The surface covered by this binder was a largely hydrophobic patch on the helices of a helix-turn-helix XRE-family like protein, bordered by a loop with exposed backbone on one side and the start of the C-terminal tail on the other. The binder was an 80-residue minibinder that lay across the patch with its first two helices. None of these binders was made or tested; the structures and binding effects are all computed.

Target sequence: MNVSKIDQFCKLHGLSRTDLEAAAGLSNGAIGKWERSVYGPSISQLMKVARYFKVSVDKLLVEEGGKIE

Starting binder, the first lead: SAEEEQAAEDILYLAEHAVSAGGPLDEQEEDAETSIEILKELRARFARRPGAGATLRRIRRLIRELKIKARLVRRKKALQ

Computed backbone of the complex, before any changes:
């Protein structure tokens, strides 16, 4: 999975990946695993991130041209 | 928009994976229920949009399949 949107939200909120993982109830290193995996996160794991940032899941999935504004 | 359509396609791809996914039963149930929740939101977004008929049919099919998956997973859990 392309995690660039998740990294952008982290940067905007002053969070490391580890900070997000802890805050959203994810395993330590989860985002790195999604980045390396062909399949990425389950939809339930992605929803945890979306709920934390208070955005719809689709905001986390837009890859090209998808800058957070 | 093209970004909204691509995100919708990605969500549909993940939901289709949730239909067939194995693993721990609690995770399968959570994934199916979460997918249904997100698909209902996507259905509302595409409702009344011109030319969205195929997408809406795909969304409705997946919601039906995931409801069946969730029931089967719950039955398996009850038998443990």
């Amino acid at each position: 999975m392309n995690v660039s949107k998740i990294d952008q939200f982290c940067k905007l909120h002053g969070l490391s990946r580890t900070d997000l993982e802890a805050a959203a109830g994810l395993s330590n290193g989860a985002i790195g695993k999604w980045e390396r995996s062909v399949y990425g996160p389950s939809i339930s794991q992605l929803m945890k991130v979306a709920r934390y940032f208070k955005v719809s899941v689709d905001k986390l999935l837009v890859e090209e041209g998808g800058k957070i504004e | 928009s093209a970004e909204e359509e691509q995100a919708a396609e990605d969500i549909l791809y993940l939901a289709e994976h949730a239909v067939s996914a194995g693993g721990p039963l609690d995770e399968q149930e959570e994934d199916a229920e979460t997918s249904i929740e997100i698909l209902k939101e996507l259905r509302a977004r595409f409702a009344r949009r011109p030319g969205a008929g195929a997408t809406l049919r795909r969304i409705r099919r997946l919601i039906r399949e995931l409801k069946i998956k969730a029931r089967l997973v719950r039955r398996k859990k009850a038998l443990q």

In the starting model, binder helix 2 placed T34 and I38 against target I43 and M47, while binder D31 hydrogen-bonded to target S44 and binder R45 formed a salt bridge with target D58. Helix 1 ran past target D58, L61 and V62. Each variant was built on the current lead and compared with it. Below, target residues are labelled as such, and all others belong to the binder.

Introducing I11H into the binder decreased its predicted affinity. I11 had only grazed target D58 and L61, and with histidine there the binder could not be placed reliably. A polar ring may have been a poor substitute for an aliphatic side chain beside the hydrophobic patch.

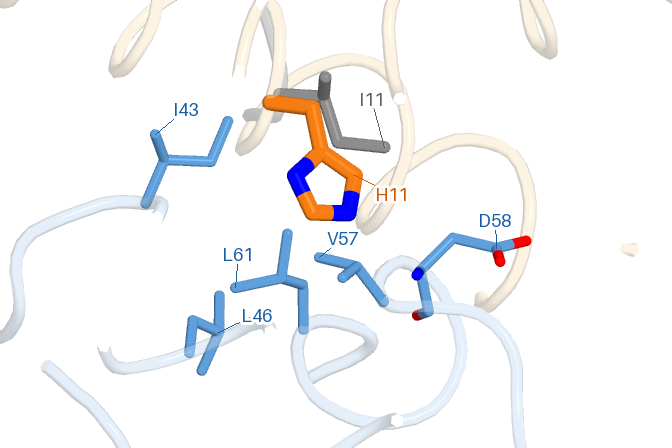
I11H overlaid on the lead's pose, with the old side chain gray, the new one orange, and target residues including D58 and L61 blue. The close-ups each come from a single predicted structure, whose polar contacts are dashed; the text goes by what most predictions agree on, which may be fewer bonds.

Two mutations were made together, L14F and E30V, and the predicted outcome was a decline in binding. L14 had lightly brushed target Y39, P41, I43 and L46, while E30 had rested on target S44. The variant had no dependable pose, so the effect of the larger ring could not be separated from the loss of the glutamate.

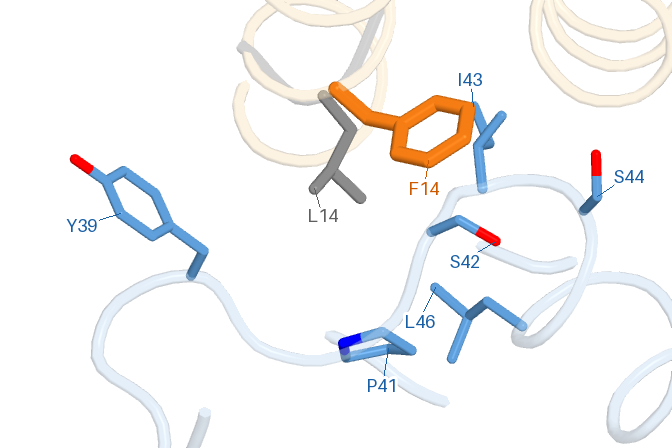
L14F overlaid on the lead's pose, near target Y39, P41, I43 and L46.

For S35D, the predicted call was reduced binding. S35 had sat against target I43, and the variant found no clear binding position. A plausible reason is the cost of stripping water from a carboxylate next to a hydrophobic side chain.

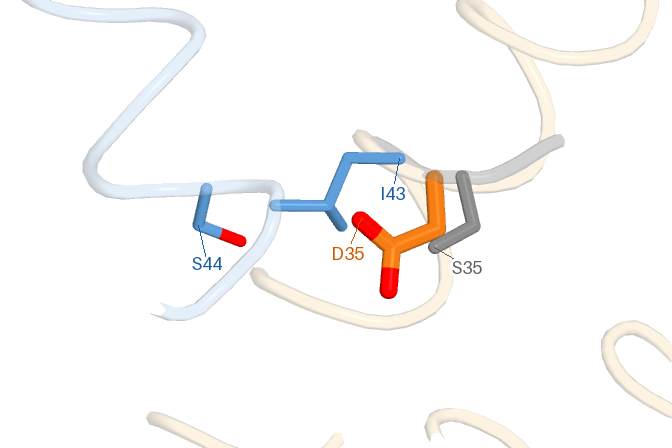
S35D superimposed on the lead's pose, beside target I43 and S44.

The expected effect of E3H was that binding got neither stronger nor weaker. E3 had leaned on target V62, whereas the histidine kept no consistent contact, suggesting that this peripheral interaction mattered little. The mutation was not kept.

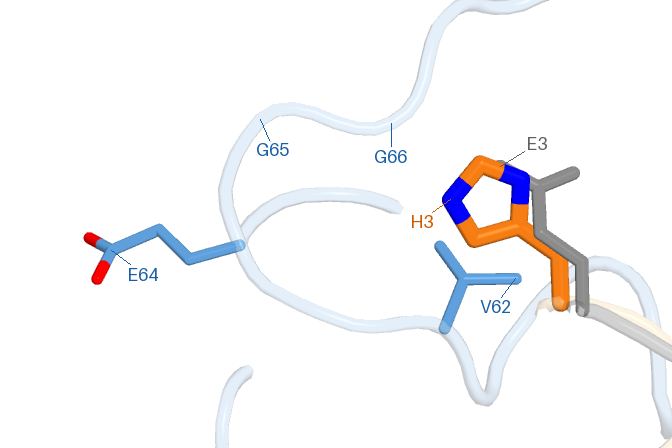
E3H with target V62, E64, G65 and G66.

With D31I, the modelled consequence for complex formation was a loss. D31 had hydrogen-bonded to both the backbone and the side chain of target S44. Aspartate suits the exposed NH groups at the start of a helix, and isoleucine's inability to accept those bonds may explain why no reliable pose emerged.

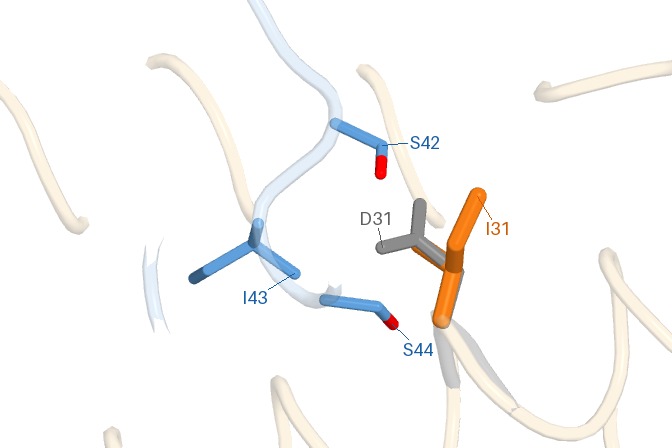
D31I overlaid on the lead's pose, facing target S42, I43 and S44.

The computed verdict on A7D plus S35L was that binding worsened. These two small residues had fitted against target D58 and I43, respectively, and the variant's placement was uncertain. D7 could have repelled target D58, or L35 could have crowded the interface, but the pair did not isolate either effect.

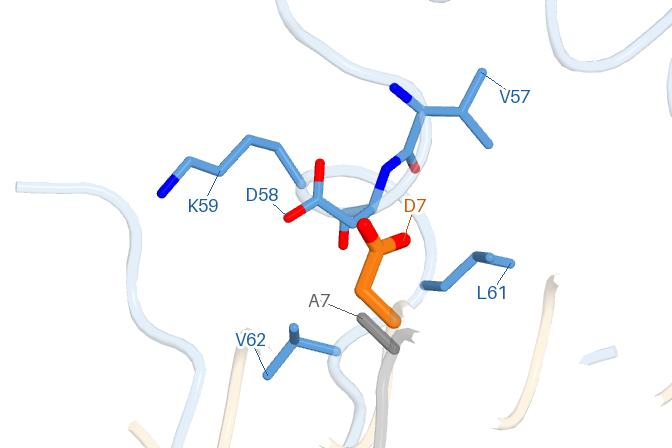
A7D superimposed on the lead's pose, near target D58, L61 and V62.

Introducing Y13T and D31Y together lowered the predicted affinity. Y13 had only skimmed target Y39, whereas D31 had supplied the hydrogen bonds to target S44. No convincing complex was modelled. The resemblance to D31I pointed toward the missing aspartate, although Y13T may have contributed.

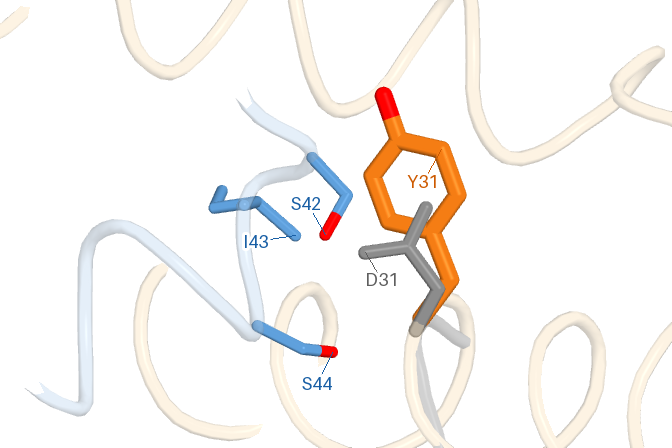
D31Y overlaid on the lead's pose, with target S42, I43 and S44.

The next variant combined L14W and T34L, and predicted binding declined. L14 had made only glancing contacts, while T34 had touched target I43 and M47 and hydrogen-bonded to target S44. Both replacements added bulk, so crowding was possible, but the pose was too uncertain to show it.

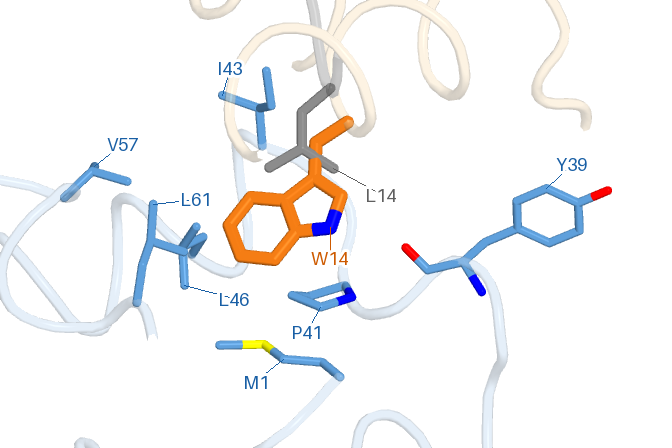
L14W among target residues including Y39, P41, I43 and L46.

For L14K, the prediction was enhanced binding. Where leucine had hardly engaged, lysine hydrogen-bonded to the backbone of target Y39 and P41 and packed against target I43 and L46. It seemed to suit both parts of the site, offering methylenes to the hydrophobic residues and an ammonium group to the loop carbonyls. Elsewhere, I11 gained contact with target L61 and I38 with target V57, while D31 lost a hydrogen bond to target S44. This variant became the current lead.

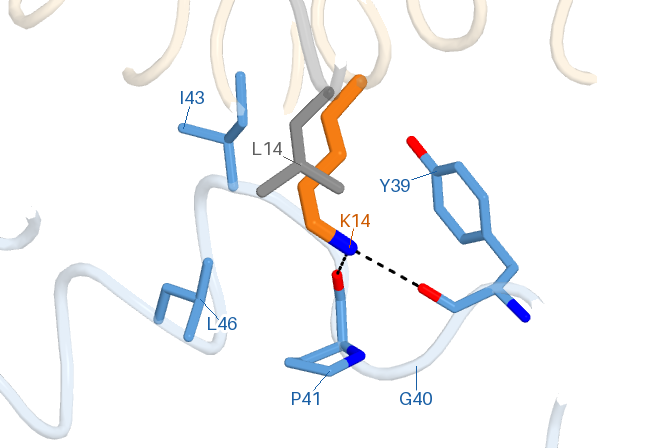
L14K with target Y39, G40, P41, I43 and L46.

The expected effect of I38V was stronger binding. Isoleucine had reached target I43, M47 and V57, while valine touched only target I43, so the contacts did not explain the gain. Perhaps the shorter branched side chain let the helix settle more comfortably. I38V was carried forward alongside L14K.

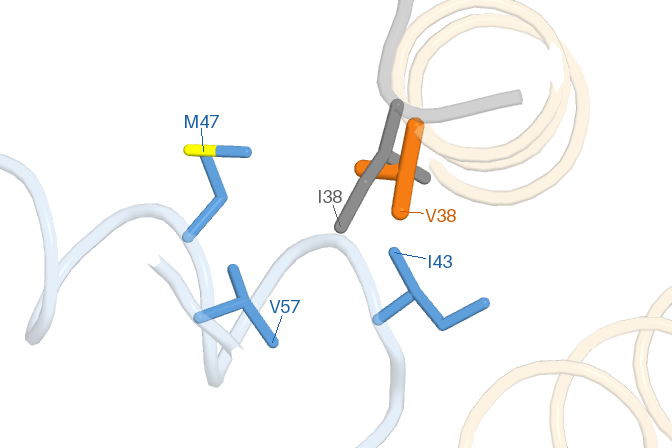
I38V opposite target I43, M47 and V57.

With Y13I, the predicted consequence for complex formation was a gain. Y13 had by now been resting on target Y39, and isoleucine held no steady contact in this model. Farther along the helix, however, Q6 formed hydrogen bonds to the backbone of target L61 and E63 and packed against the latter. The benefit may therefore have been indirect. Y13I joined the current lead.

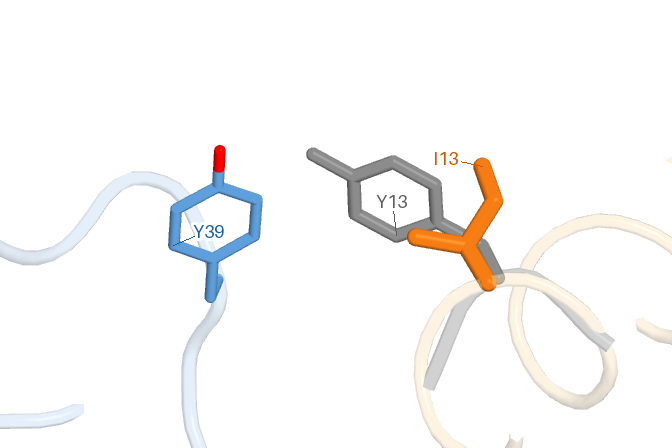
Y13I beside target Y39.

The computed verdict on Q6N was worse binding. Asparagine kept the amide but lost Q6's contacts with target L61 and E63, presumably because it was one methylene shorter. A close approach between the negative charges of D10 and target E63 also disappeared, without making up the difference.

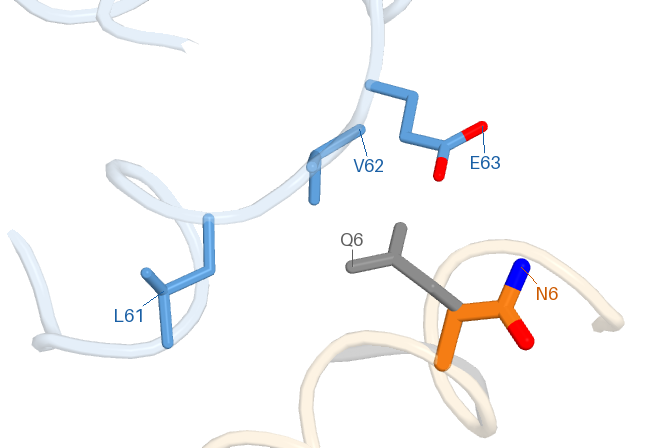
Q6N with target L61, V62 and E63.

Introducing Q6E also decreased the predicted affinity. Glutamate has glutamine's length, but it cannot donate a hydrogen bond to a backbone carbonyl and may have been repelled by the target's acidic tail. It made no lasting contact, A7 lost its packing against target L61, and D10 again parted from target E63. The current lead kept Q6.

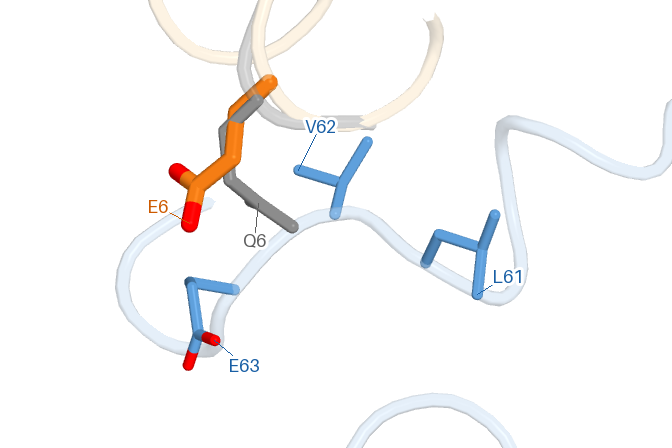
Q6E alongside target L61, V62 and E63.

The next mutation was T34N, and the modelled outcome was a decline in binding. Threonine had packed against target I43, S44 and M47; asparagine hydrogen-bonded to target S44 and packed only on target M47. D31 regained a hydrogen bond to target S44 and V38 reached target M47, but Q6's hydrogen bonds and E30's packing were lost. Covering target I43 may have mattered more here than adding polar bonds.

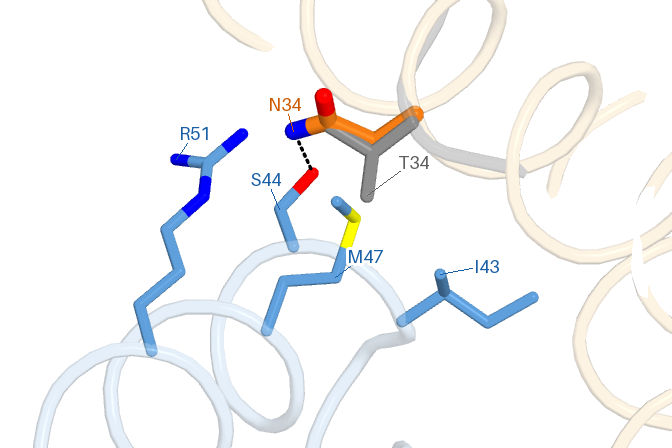
T34N with target I43, S44, M47 and R51.

For D10Q together with T34V, the predicted call was enhanced binding. Q10 removed the negative charge near target E63 and lay against target L61. V34 kept threonine's shape and its contacts with target I43, S44 and M47, with a methyl in place of the hydroxyl. V38 also picked up target M47, although Q6 lost its hydrogen bonds and its packing on target E63. Less repulsion, a better hydrophobic match, or both could have been responsible, and both mutations entered the current lead.

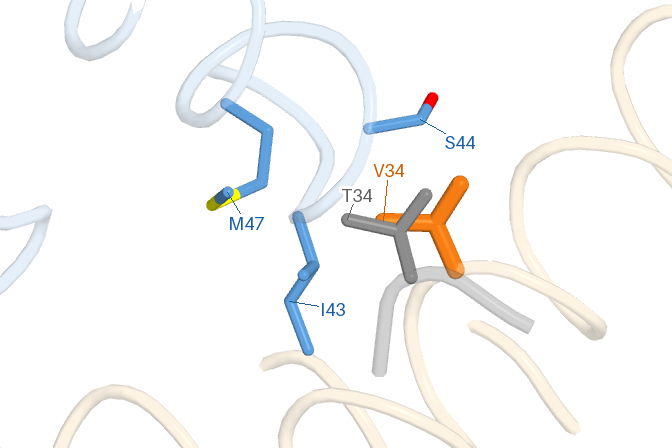
T34V facing target I43, S44 and M47.

The expected effect of E3Q plus K14V was much weaker binding. Q3 touched target V62 just as E3 had. V14 lay against target S42 and I43, but lysine's hydrogen bonds to the loop and its contact with target L46 were gone, while S35 gained contact with target I43. Since position 3 had tolerated histidine earlier, K14V was the likelier cause.

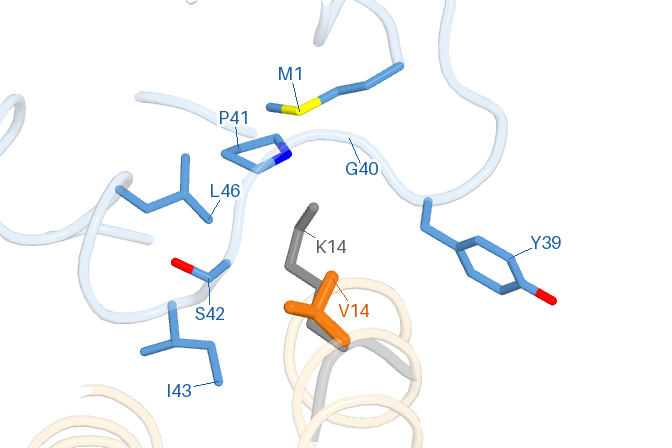
K14V near target Y39, P41, S42, I43 and L46.

With I13L, the modelled consequence for complex formation was little or no difference. In the current lead I13 rested on target Y39, and leucine did not hold that contact, suggesting it contributed little. Isoleucine stayed.

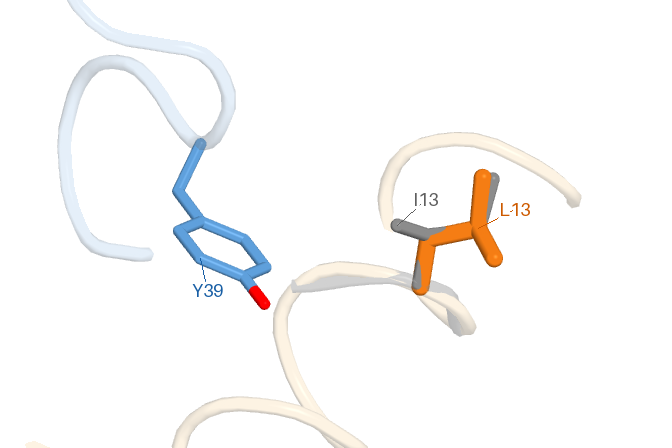
I13L next to target Y39.

The computed verdict on I11E with S35D was far worse binding. I11 had packed against target L61, S35 had just brushed target I43, and the variant had no trustworthy pose. Both mutations put carboxylates beside hydrophobic surface. S35D alone had already been unfavorable in the starting design, so the share due to I11E remained unknown.

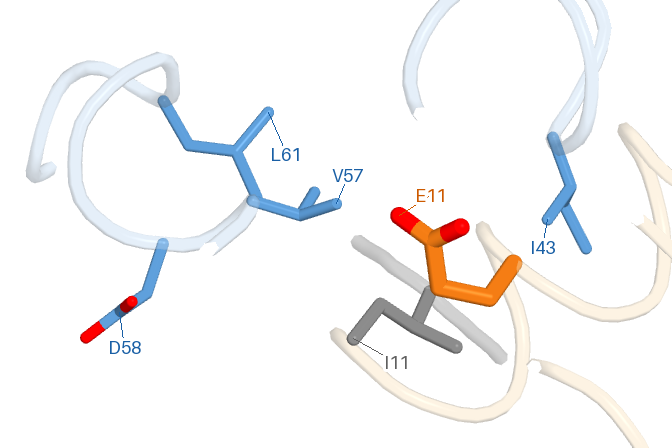
I11E overlaid on the lead's pose, near target I43, V57, D58 and L61.

Introducing K14A sharply decreased the predicted affinity. Alanine still touched target I43 but could reach neither target L46 nor the backbone of target Y39 and P41. The losses spread to helix 2, where E30 left target S44, D31 lost its bond to the backbone of target I43, and V38 left target M47. This single mutation supported the idea that the lysine helped seat the whole binder.

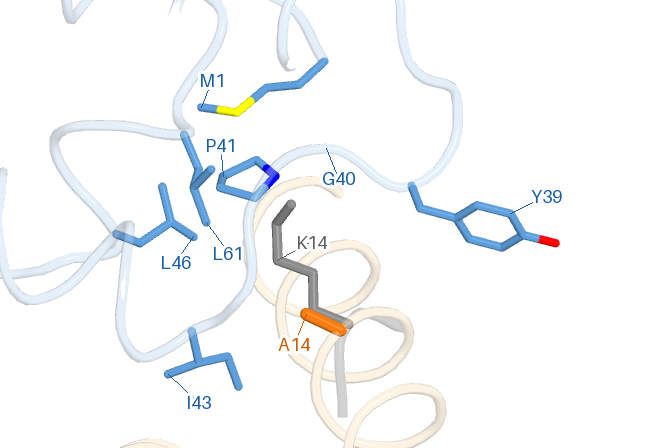
K14A among target residues including Y39, P41, I43 and L46.

The best design overall carried D10Q, Y13I, L14K, T34V and I38V. It was predicted to bind far better than the start, with a confidently modelled interface.

Final binder: SAEEEQAAEQILIKAEHAVSAGGPLDEQEEDAEVSIEVLKELRARFARRPGAGATLRRIRRLIRELKIKARLVRRKKALQ

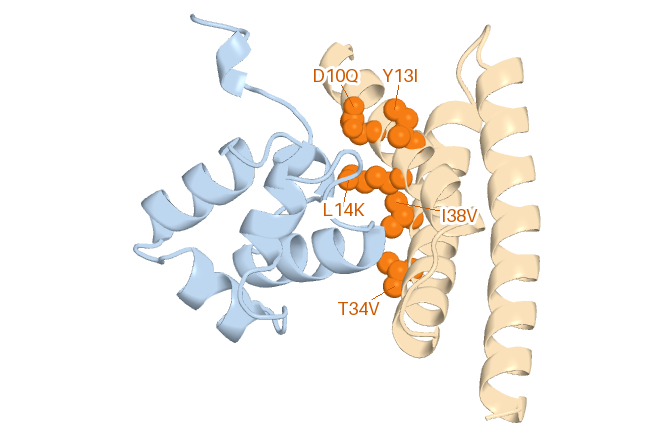
The whole final complex, with the target pale blue, the binder pale orange, and side chains that differ from the start as orange spheres.

For this target, the predictions favored a compact hydrophobic center with polar groups aimed at exposed backbone. The clearest preference was lysine at binder position 14, long enough to cross target I43 and L46 and donate hydrogen bonds to target Y39 and P41. Aspartate at 31 complemented it by bonding to the backbone of target I43 and S44. Small branched side chains at 34 and 38 covered target I43 and M47, although only the valine at 38 was tested alone.

Around that center, the favored design had isoleucine at 11 and neutral glutamine at 10 against target L61, with A7 and the R45 salt bridge at target D58. Glutamine at 6 was preferred to asparagine or glutamate, even though its hydrogen bonds did not persist. Position 13 accepted isoleucine or leucine, and position 3 appeared tolerant. The predictions argued against shortening K14, replacing D31 with a hydrophobic residue, or putting acidic groups beside the hydrophobic patch or the target's acidic tail. Bulky hydrophobic residues at 14, 34 and 35 also looked unpromising, though that evidence came only from paired mutations.